The target was a glutaredoxin family protein from a Candidatus Bathyarchaeota archaeon.

Target sequence: MGELITVRVEGERSEHGVFVFALSTCGWCKRTKEFLRENDVAFEYVDVDKCTMDEKREVGRILKERDVPLGFPVTIVDDEVVISGFKPDEFREALGL

Starting minibinder: SKYREKLKKMAEEVGKSQNIDIYFAIMDAIGSIENAEFLREEYKNAKKIFKEQLKEAKSEKERKLIRKIRKEYEKVVEEALNQ

Predicted starting complex, target first:
Amino acid sequence: MGELITVRVEGERSEHGVFVFALSTCGWCKRTKEFLRENDVAFEYVDVDKCTMDEKREVGRILKERDVPLGFPVTIVDDEVVISGFKPDEFREALGL
Amino acid sequence: SKYREKLKKMAEEVGKSQNIDIYFAIMDAIGSIENAEFLREEYKNAKKIFKEQLKEAKSEKERKLIRKIRKEYEKVVEEALNQ
């Protein structure tokens, strides 16, 4: 995600690298960000709808490499676990909550 | 609006095929659906994107999907512009 401009959200639970591909107008993306904040999880996110077209294409390549359909949110934990959509049980398992 | 929902369904279908250019062409129309002048501009941009993506498509399955989505996109956006 090196060239994407991201937003960092601080949290006491910082043992995992958490990154969210989001859309700024998406309710499920909003709920995902809320869930992470409520559980005091540090994370980064990008609102892909606000990116340049070159940045959007980079997001597309990242998701395609992982065989993930376009659709938001997509949460990546420790560059390994990919969670599509708002899935609190999967979030808890991946984050040790 | 019913046009916004139709465009959202198109975006979901395109998202499964992982065509980022067409996906965000649809999302841009969604973002402009309430402003006819912005929507006209997005329609012009989308026509270019559909044309480019048809040239770049590597399979007939891909081309059929792009043509299907283009036809549906044009119908929805033209109806939205004509209300």
């Amino acid at each position: 995600m090196g060239e994407l401009i991201t937003v960092r959200v601080e949290g006491e639970r910082s043992e995992h690298g958490v990154f969210v591909f989001a859309l700024s107008t998406c309710g499920w993306c909003k709920r995902t960000k809320e869930f992470l904040r409520e559980n005091d999880v540090a994370f980064e996110y990008v609102d892909v709808d606000k990116c340049t077209m070159d940045e959007k294409r980079e997001v597309g390549r990242i998701l395609k490499e992982r065989d993930v359909p376009l659709g938001f949110p997509v949460t990546i934990v420790d560059d390994e676990v990919v969670i599509s959509g708002f899935k609190p049980d999967e979030f808890r398992e991946a984050l040790g909550l | 609006s019913k046009y916004r929902e139709k465009l959202k369904k198109m975006a979901e279908e395109v998202g499964k095929s992982q065509n980022i250019d067409i996906y965000f062409a649809i999302m841009d129309a969604i973002g402009s659906i309430e402003n006819a002048e912005f929507l006209r501009e997005e329609y012009k941009n989308a026509k270019k994107i559909f044309k480019e993506q048809l040239k770049e498509a590597k399979s007939e399955k891909e081309r059929k999907l792009i043509r299907k989505i283009r036809k549906e996109y044009e119908k929805v956006v033209e109806e939205a512009l004509n209300q």

Every structure and binding outcome described here was computed, and none was measured.

## Q18→R

The first mutant, Q18→R, was predicted to leave the stability of the complex essentially unchanged. Binder Q18 sat in the loop between helices 1 and 2, where it lay against target K64 and hydrogen-bonded to the backbone of target V68. Arginine, another long side chain ending in hydrogen-bond donors, reproduced these interactions and added nothing new. The starting design remained the current lead.

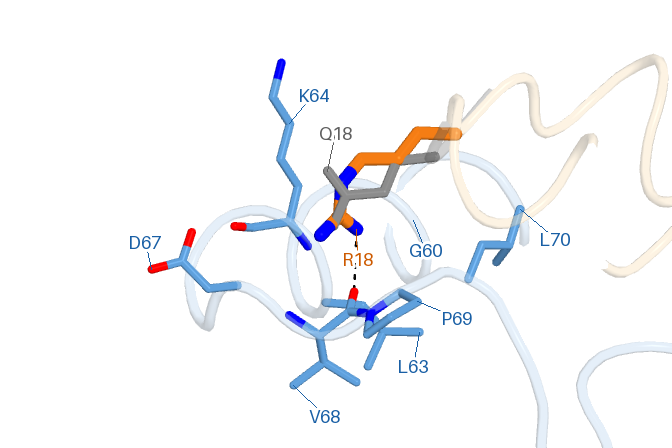
Q18→R near target K64, V68 and P69, with the old side chain in gray, the new one in orange and the target's residues in blue. The close-ups each come from a single predicted structure, whose polar contacts are dashed; a bond that most other predictions lack is treated as absent in the text.

## Y23→W

In helix 2 of the binder, Y23→W was computed to be strongly unfavorable. The tyrosine had rested on target L70 and F72, a hydrophobic patch in a loop, whereas the tryptophan mutant could not be placed reliably on the target. Both side chains are aromatic, so the likely difficulty was shape, with the broader indole fitting poorly where a phenol ring had sat.

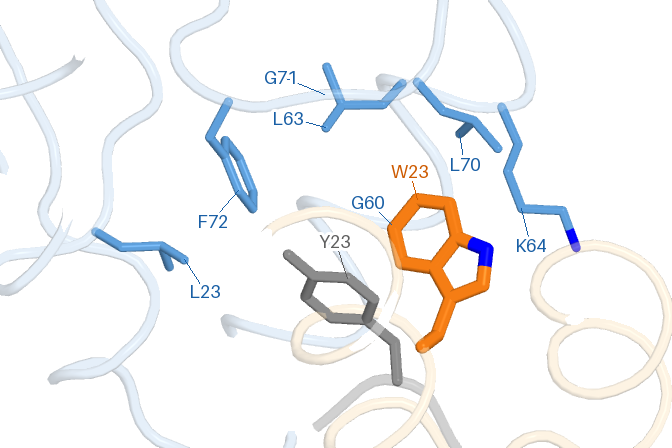
Y23→W beside target L70, G71 and F72.

## F24→L

One residue further along, F24→L was predicted to destabilize the complex. Binder F24 had gathered target L23, V48, K56 and F72 around its ring, a largely nonpolar setting once the lysine's methylene groups are included. With leucine, the binding mode became uncertain. Hydrophobicity alone seemed insufficient here, perhaps because leucine lacks the reach and flat face of phenylalanine.

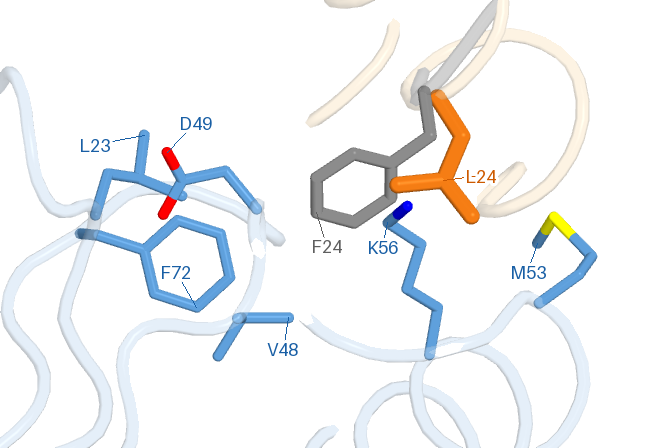
F24→L laid onto the earlier design's pose, among target L23, V48, K56 and F72.

## D21→Q

A large destabilization was predicted for D21→Q, near the start of helix 2. The binder's aspartate had formed a salt bridge with target R57, and the mutant gave no well-defined complex. Glutamine can accept a hydrogen bond from arginine, but it is neutral and longer than aspartate. The result suggested that the charge pair helped hold the helix in register, and D21 was retained.

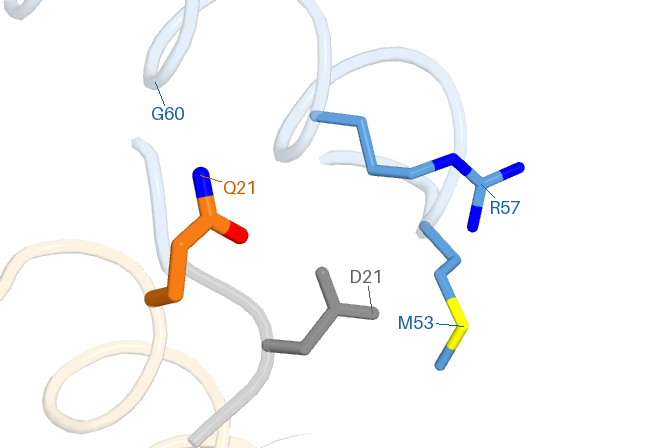
D21→Q with target M53, R57 and G60.

## I20→V

The substitution I20→V was predicted to stabilize the complex. At the beginning of binder helix 2, isoleucine had contacted K56, R57 and G60 on a target helix, as well as target L70. Valine kept K56, R57 and L70 but no longer reached G60, and binder F24 lost its contact with target L23.

The contacts alone did not explain the gain. Valine is β-branched and hydrophobic like isoleucine but one carbon smaller, and it may have fitted more comfortably against the target helix. This mutant became the current lead.

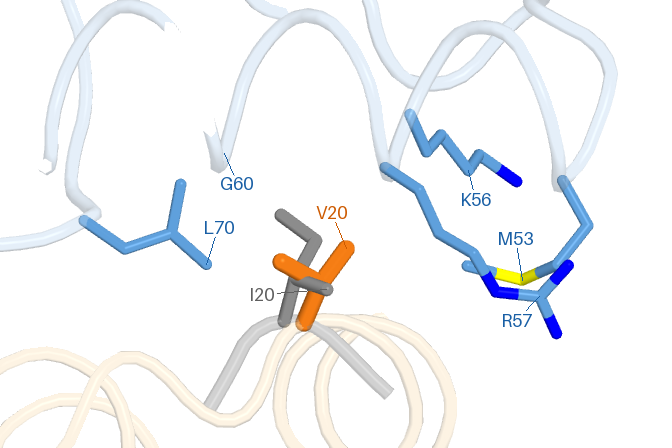
I20→V among target K56, R57, G60 and L70.

## K44→E

Made on the V20 background, K44→E was computed to be highly unfavorable. Binder position 44 lay in helix 3, and neither lysine nor glutamate made a persistent contact with the target, so the interface offered no direct explanation. Reversing the charge could have disturbed the binder's own fold or its longer-range electrostatics, though both ideas were speculative. The lysine stayed.

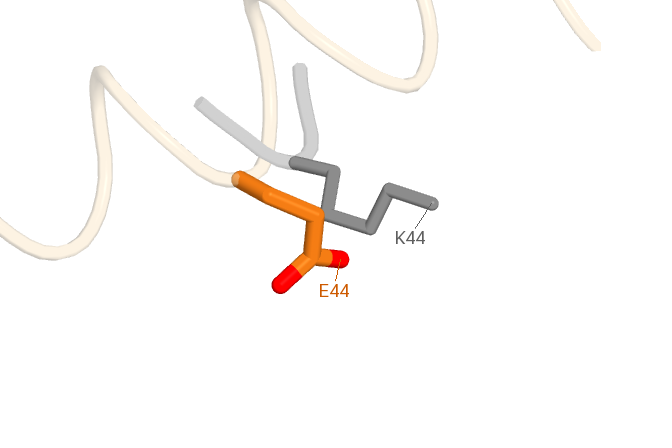
K44→E, with no target residue near enough to be drawn.

## Q18→L

Back in the binder loop, Q18→L was computed to be about neutral relative to the current lead. Leucine preserved the contact with target K64, gave up the hydrogen bond to the V68 backbone, and picked up target P69 and L70. The added nonpolar packing plausibly offset the lost polar interaction. The substitution was not carried forward.

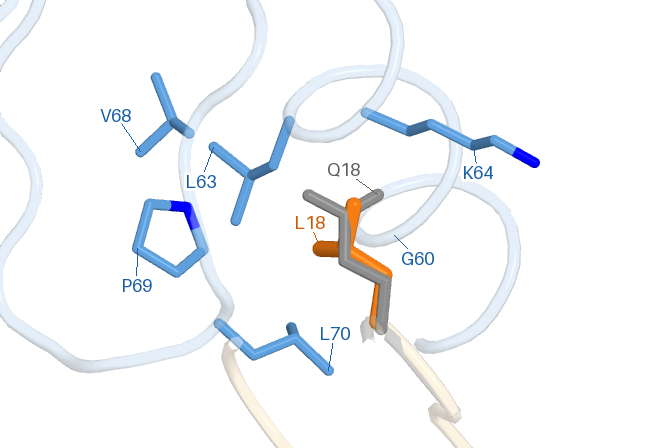
Q18→L alongside target K64, V68, P69 and L70.

## G15→M

Introducing G15→M into helix 1 was predicted to destabilize the complex. Binder G15 had made a main-chain hydrogen bond with the backbone of target L70. In the mutant the binder docked differently, that bond was absent, and methionine only grazed target G60. Glycine's lack of a side chain probably allowed the backbones to approach more closely than methionine could permit.

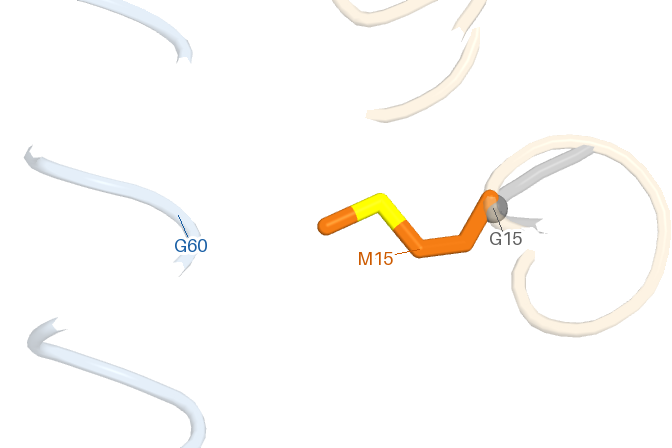
G15→M near target G60, with the old binder laid onto the new pose.

## G31→N

Further down helix 2, G31→N was computed to be favorable. The binder's glycine had had no lasting contact with the target, and asparagine just brushed T25 in a target loop. So light a touch was a thin explanation for the improvement. A small polar side chain is a reasonable neighbor for threonine, and replacing a flexible glycine may also have steadied the helix. The current lead now carried V20 and N31.

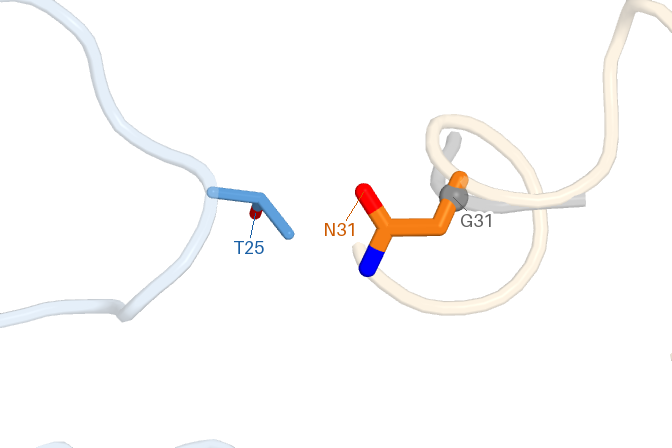
G31→N and target T25.

## G15→F

The G15→F mutant was predicted to destabilize the complex severely. Where glycine had supported the backbone hydrogen bond to target L70, phenylalanine left the binder without a dependable placement. As with methionine, the simplest reading was steric: a rigid ring would be hard to accommodate where helix 1 ran so close to the target loop.

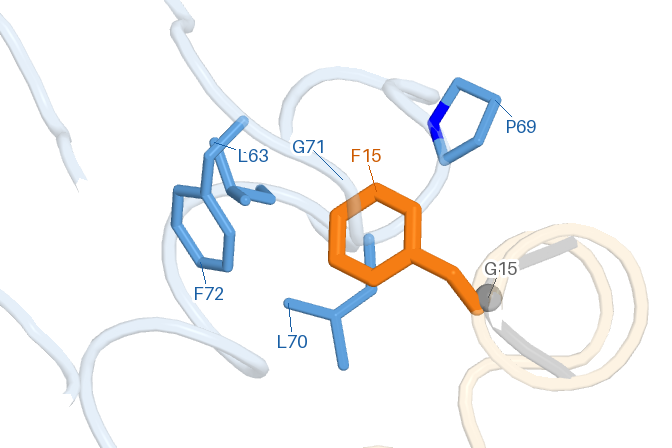
G15→F laid onto the earlier design's pose, near target P69, L70, G71 and F72.

## G15→P

At the same binder position, G15→P was computed to be very unfavorable. The binder shifted to a different orientation, in which proline had no sustained contact with the target and the bond to target L70 was gone. Proline adds bulk right at the main chain, lacks an amide hydrogen and tends to distort helices. Any of these could have spoiled the close backbone approach, and the current lead kept its glycine.

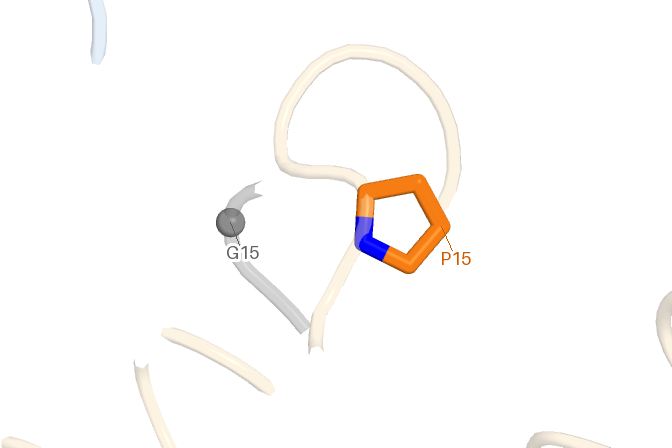
G15→P with the old binder laid onto the new pose and no target residue close enough to be drawn.

## Q18→K

For Q18→K, the prediction was a sharp destabilization of the complex. Binder Q18 had leaned on target K64 and bonded to the V68 backbone, but no trustworthy arrangement emerged with lysine. Repulsion from K64 could not be the whole explanation, because arginine carries the same charge and had been tolerated, albeit in the starting design. Lysine's ammonium group may have been less able than an amide or guanidinium group to lie against this surface while making the hydrogen bond.

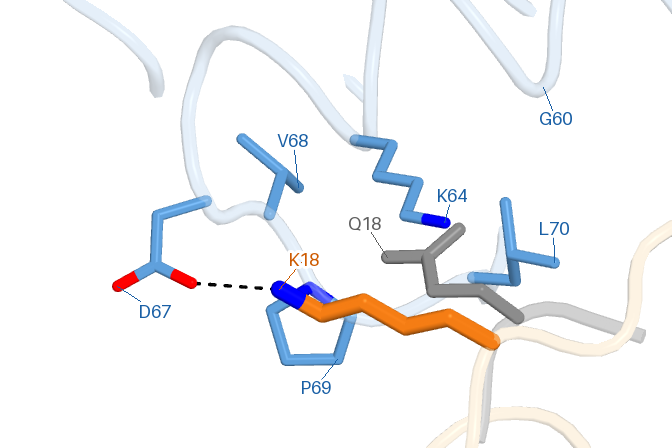
Q18→K near target K64, D67, V68 and P69.

## Q18→Y

Placing an aromatic residue in the binder loop, Q18→Y, was predicted to stabilize the complex greatly. Tyrosine retained glutamine's contact with target K64 and the hydrogen bond to the V68 backbone, while extending the packing to target L63, V68 and P69. Elsewhere, binder D21 gained a contact with target M53.

Tyrosine appeared to combine what the neutral substitutions had offered separately. Arginine had kept the hydrogen bond without new packing, and leucine had added packing at the cost of that bond. A phenol ring offers both a broad nonpolar face and a polar tip. Y18 joined V20 and N31 in the current lead.

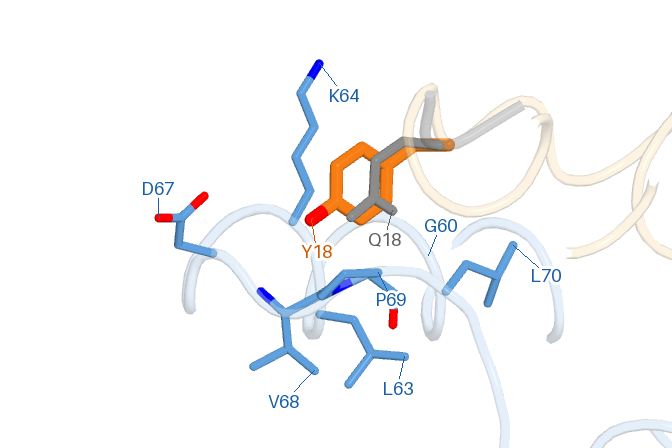
Q18→Y among target L63, K64, V68 and P69.

## M10→L

No appreciable change in stability was predicted for M10→L. This position in binder helix 1 did not engage the target consistently with either side chain. Exchanging one medium-sized hydrophobic residue for another presumably left the binding face as it was, and the current lead kept M10.

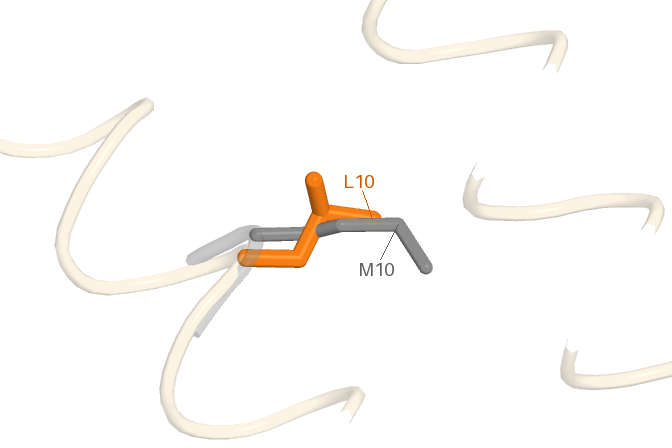
M10→L, with no target residue within drawing distance.

## F24→A

Truncating the side chain by F24→A was computed to be strongly unfavorable. In the current lead, binder F24 nestled among target V48, K56 and F72 and was again touching L23. The alanine mutant had no convincing docked structure. A methyl group would leave most of this hydrophobic site unfilled, which was consistent with the milder penalty for leucine in the starting design.

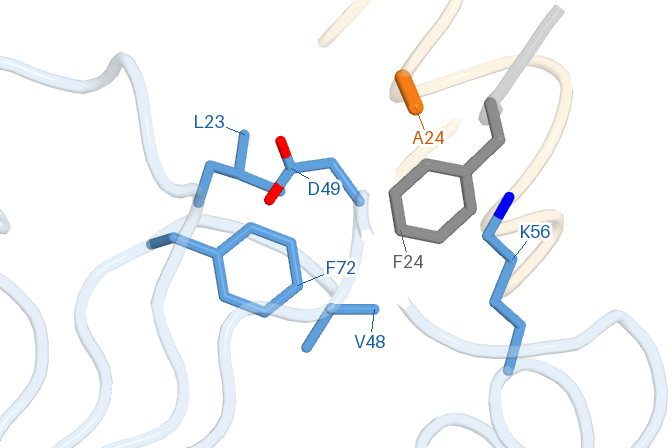
F24→A with target L23, V48, K56 and F72.

## F24→N

The polar substitution F24→N was predicted to destabilize the complex markedly. The ring's contacts with target L23, V48, K56 and F72 again gave way to an unresolved binding mode. Asparagine is smaller than phenylalanine, and burying its amide among mostly nonpolar groups would probably cost hydration with little in return. F24 was retained.

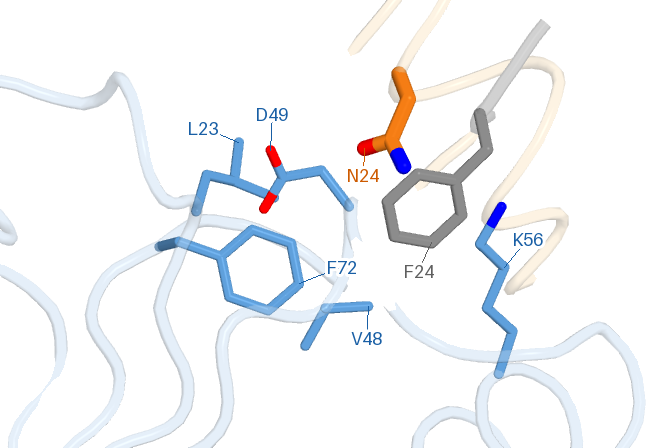
F24→N with target L23, V48, D49, K56 and F72.

## The final design and what the target favored

The best design was the mutant carrying Q18→Y/I20→V/G31→N. It was predicted to form a far more stable complex than the starting binder, and its interface was modelled with confidence.

Final sequence: SKYREKLKKMAEEVGKSYNVDIYFAIMDAINSIENAEFLREEYKNAKKIFKEQLKEAKSEKERKLIRKIRKEYEKVVEEALNQ

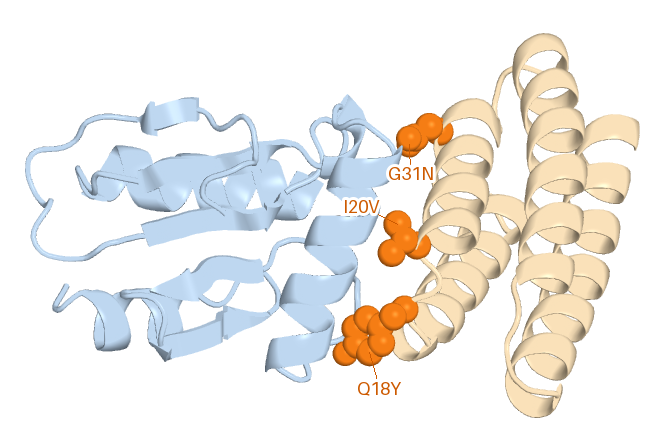
The whole final complex, with the target in pale blue, the binder in pale orange and the side chains from Q18→Y/I20→V/G31→N as orange spheres.

Along the target loop from V68 to F72, the predictions favored a close backbone approach accompanied by aromatic packing. That meant glycine at binder position 15, hydrogen-bonded to the main chain of target L70, and tyrosine at 18, lying across target L63, K64, V68 and P69 while bonding to the V68 backbone. At binder position 23, tyrosine was preferred to tryptophan against target L70 and F72.

Elsewhere on helix 2, they favored a compact hydrophobic valine at 20, which in the final model contacted target M53, K56, R57 and L70. An aspartate at 21 paired with target R57 and touched M53, and a full phenyl ring at 24 filled the site formed by target L23, V48, K56 and F72. At the edge of the interface, asparagine was preferred to glycine at binder position 31, for less certain reasons.

The changes to avoid in the binder, according to these predictions, were bulky residues or proline at 15, lysine at 18, a neutral glutamine at 21, tryptophan at 23, and smaller or polar side chains at 24. Glutamate at 44 was also strongly disfavored, even though that position made no steady contact with the target.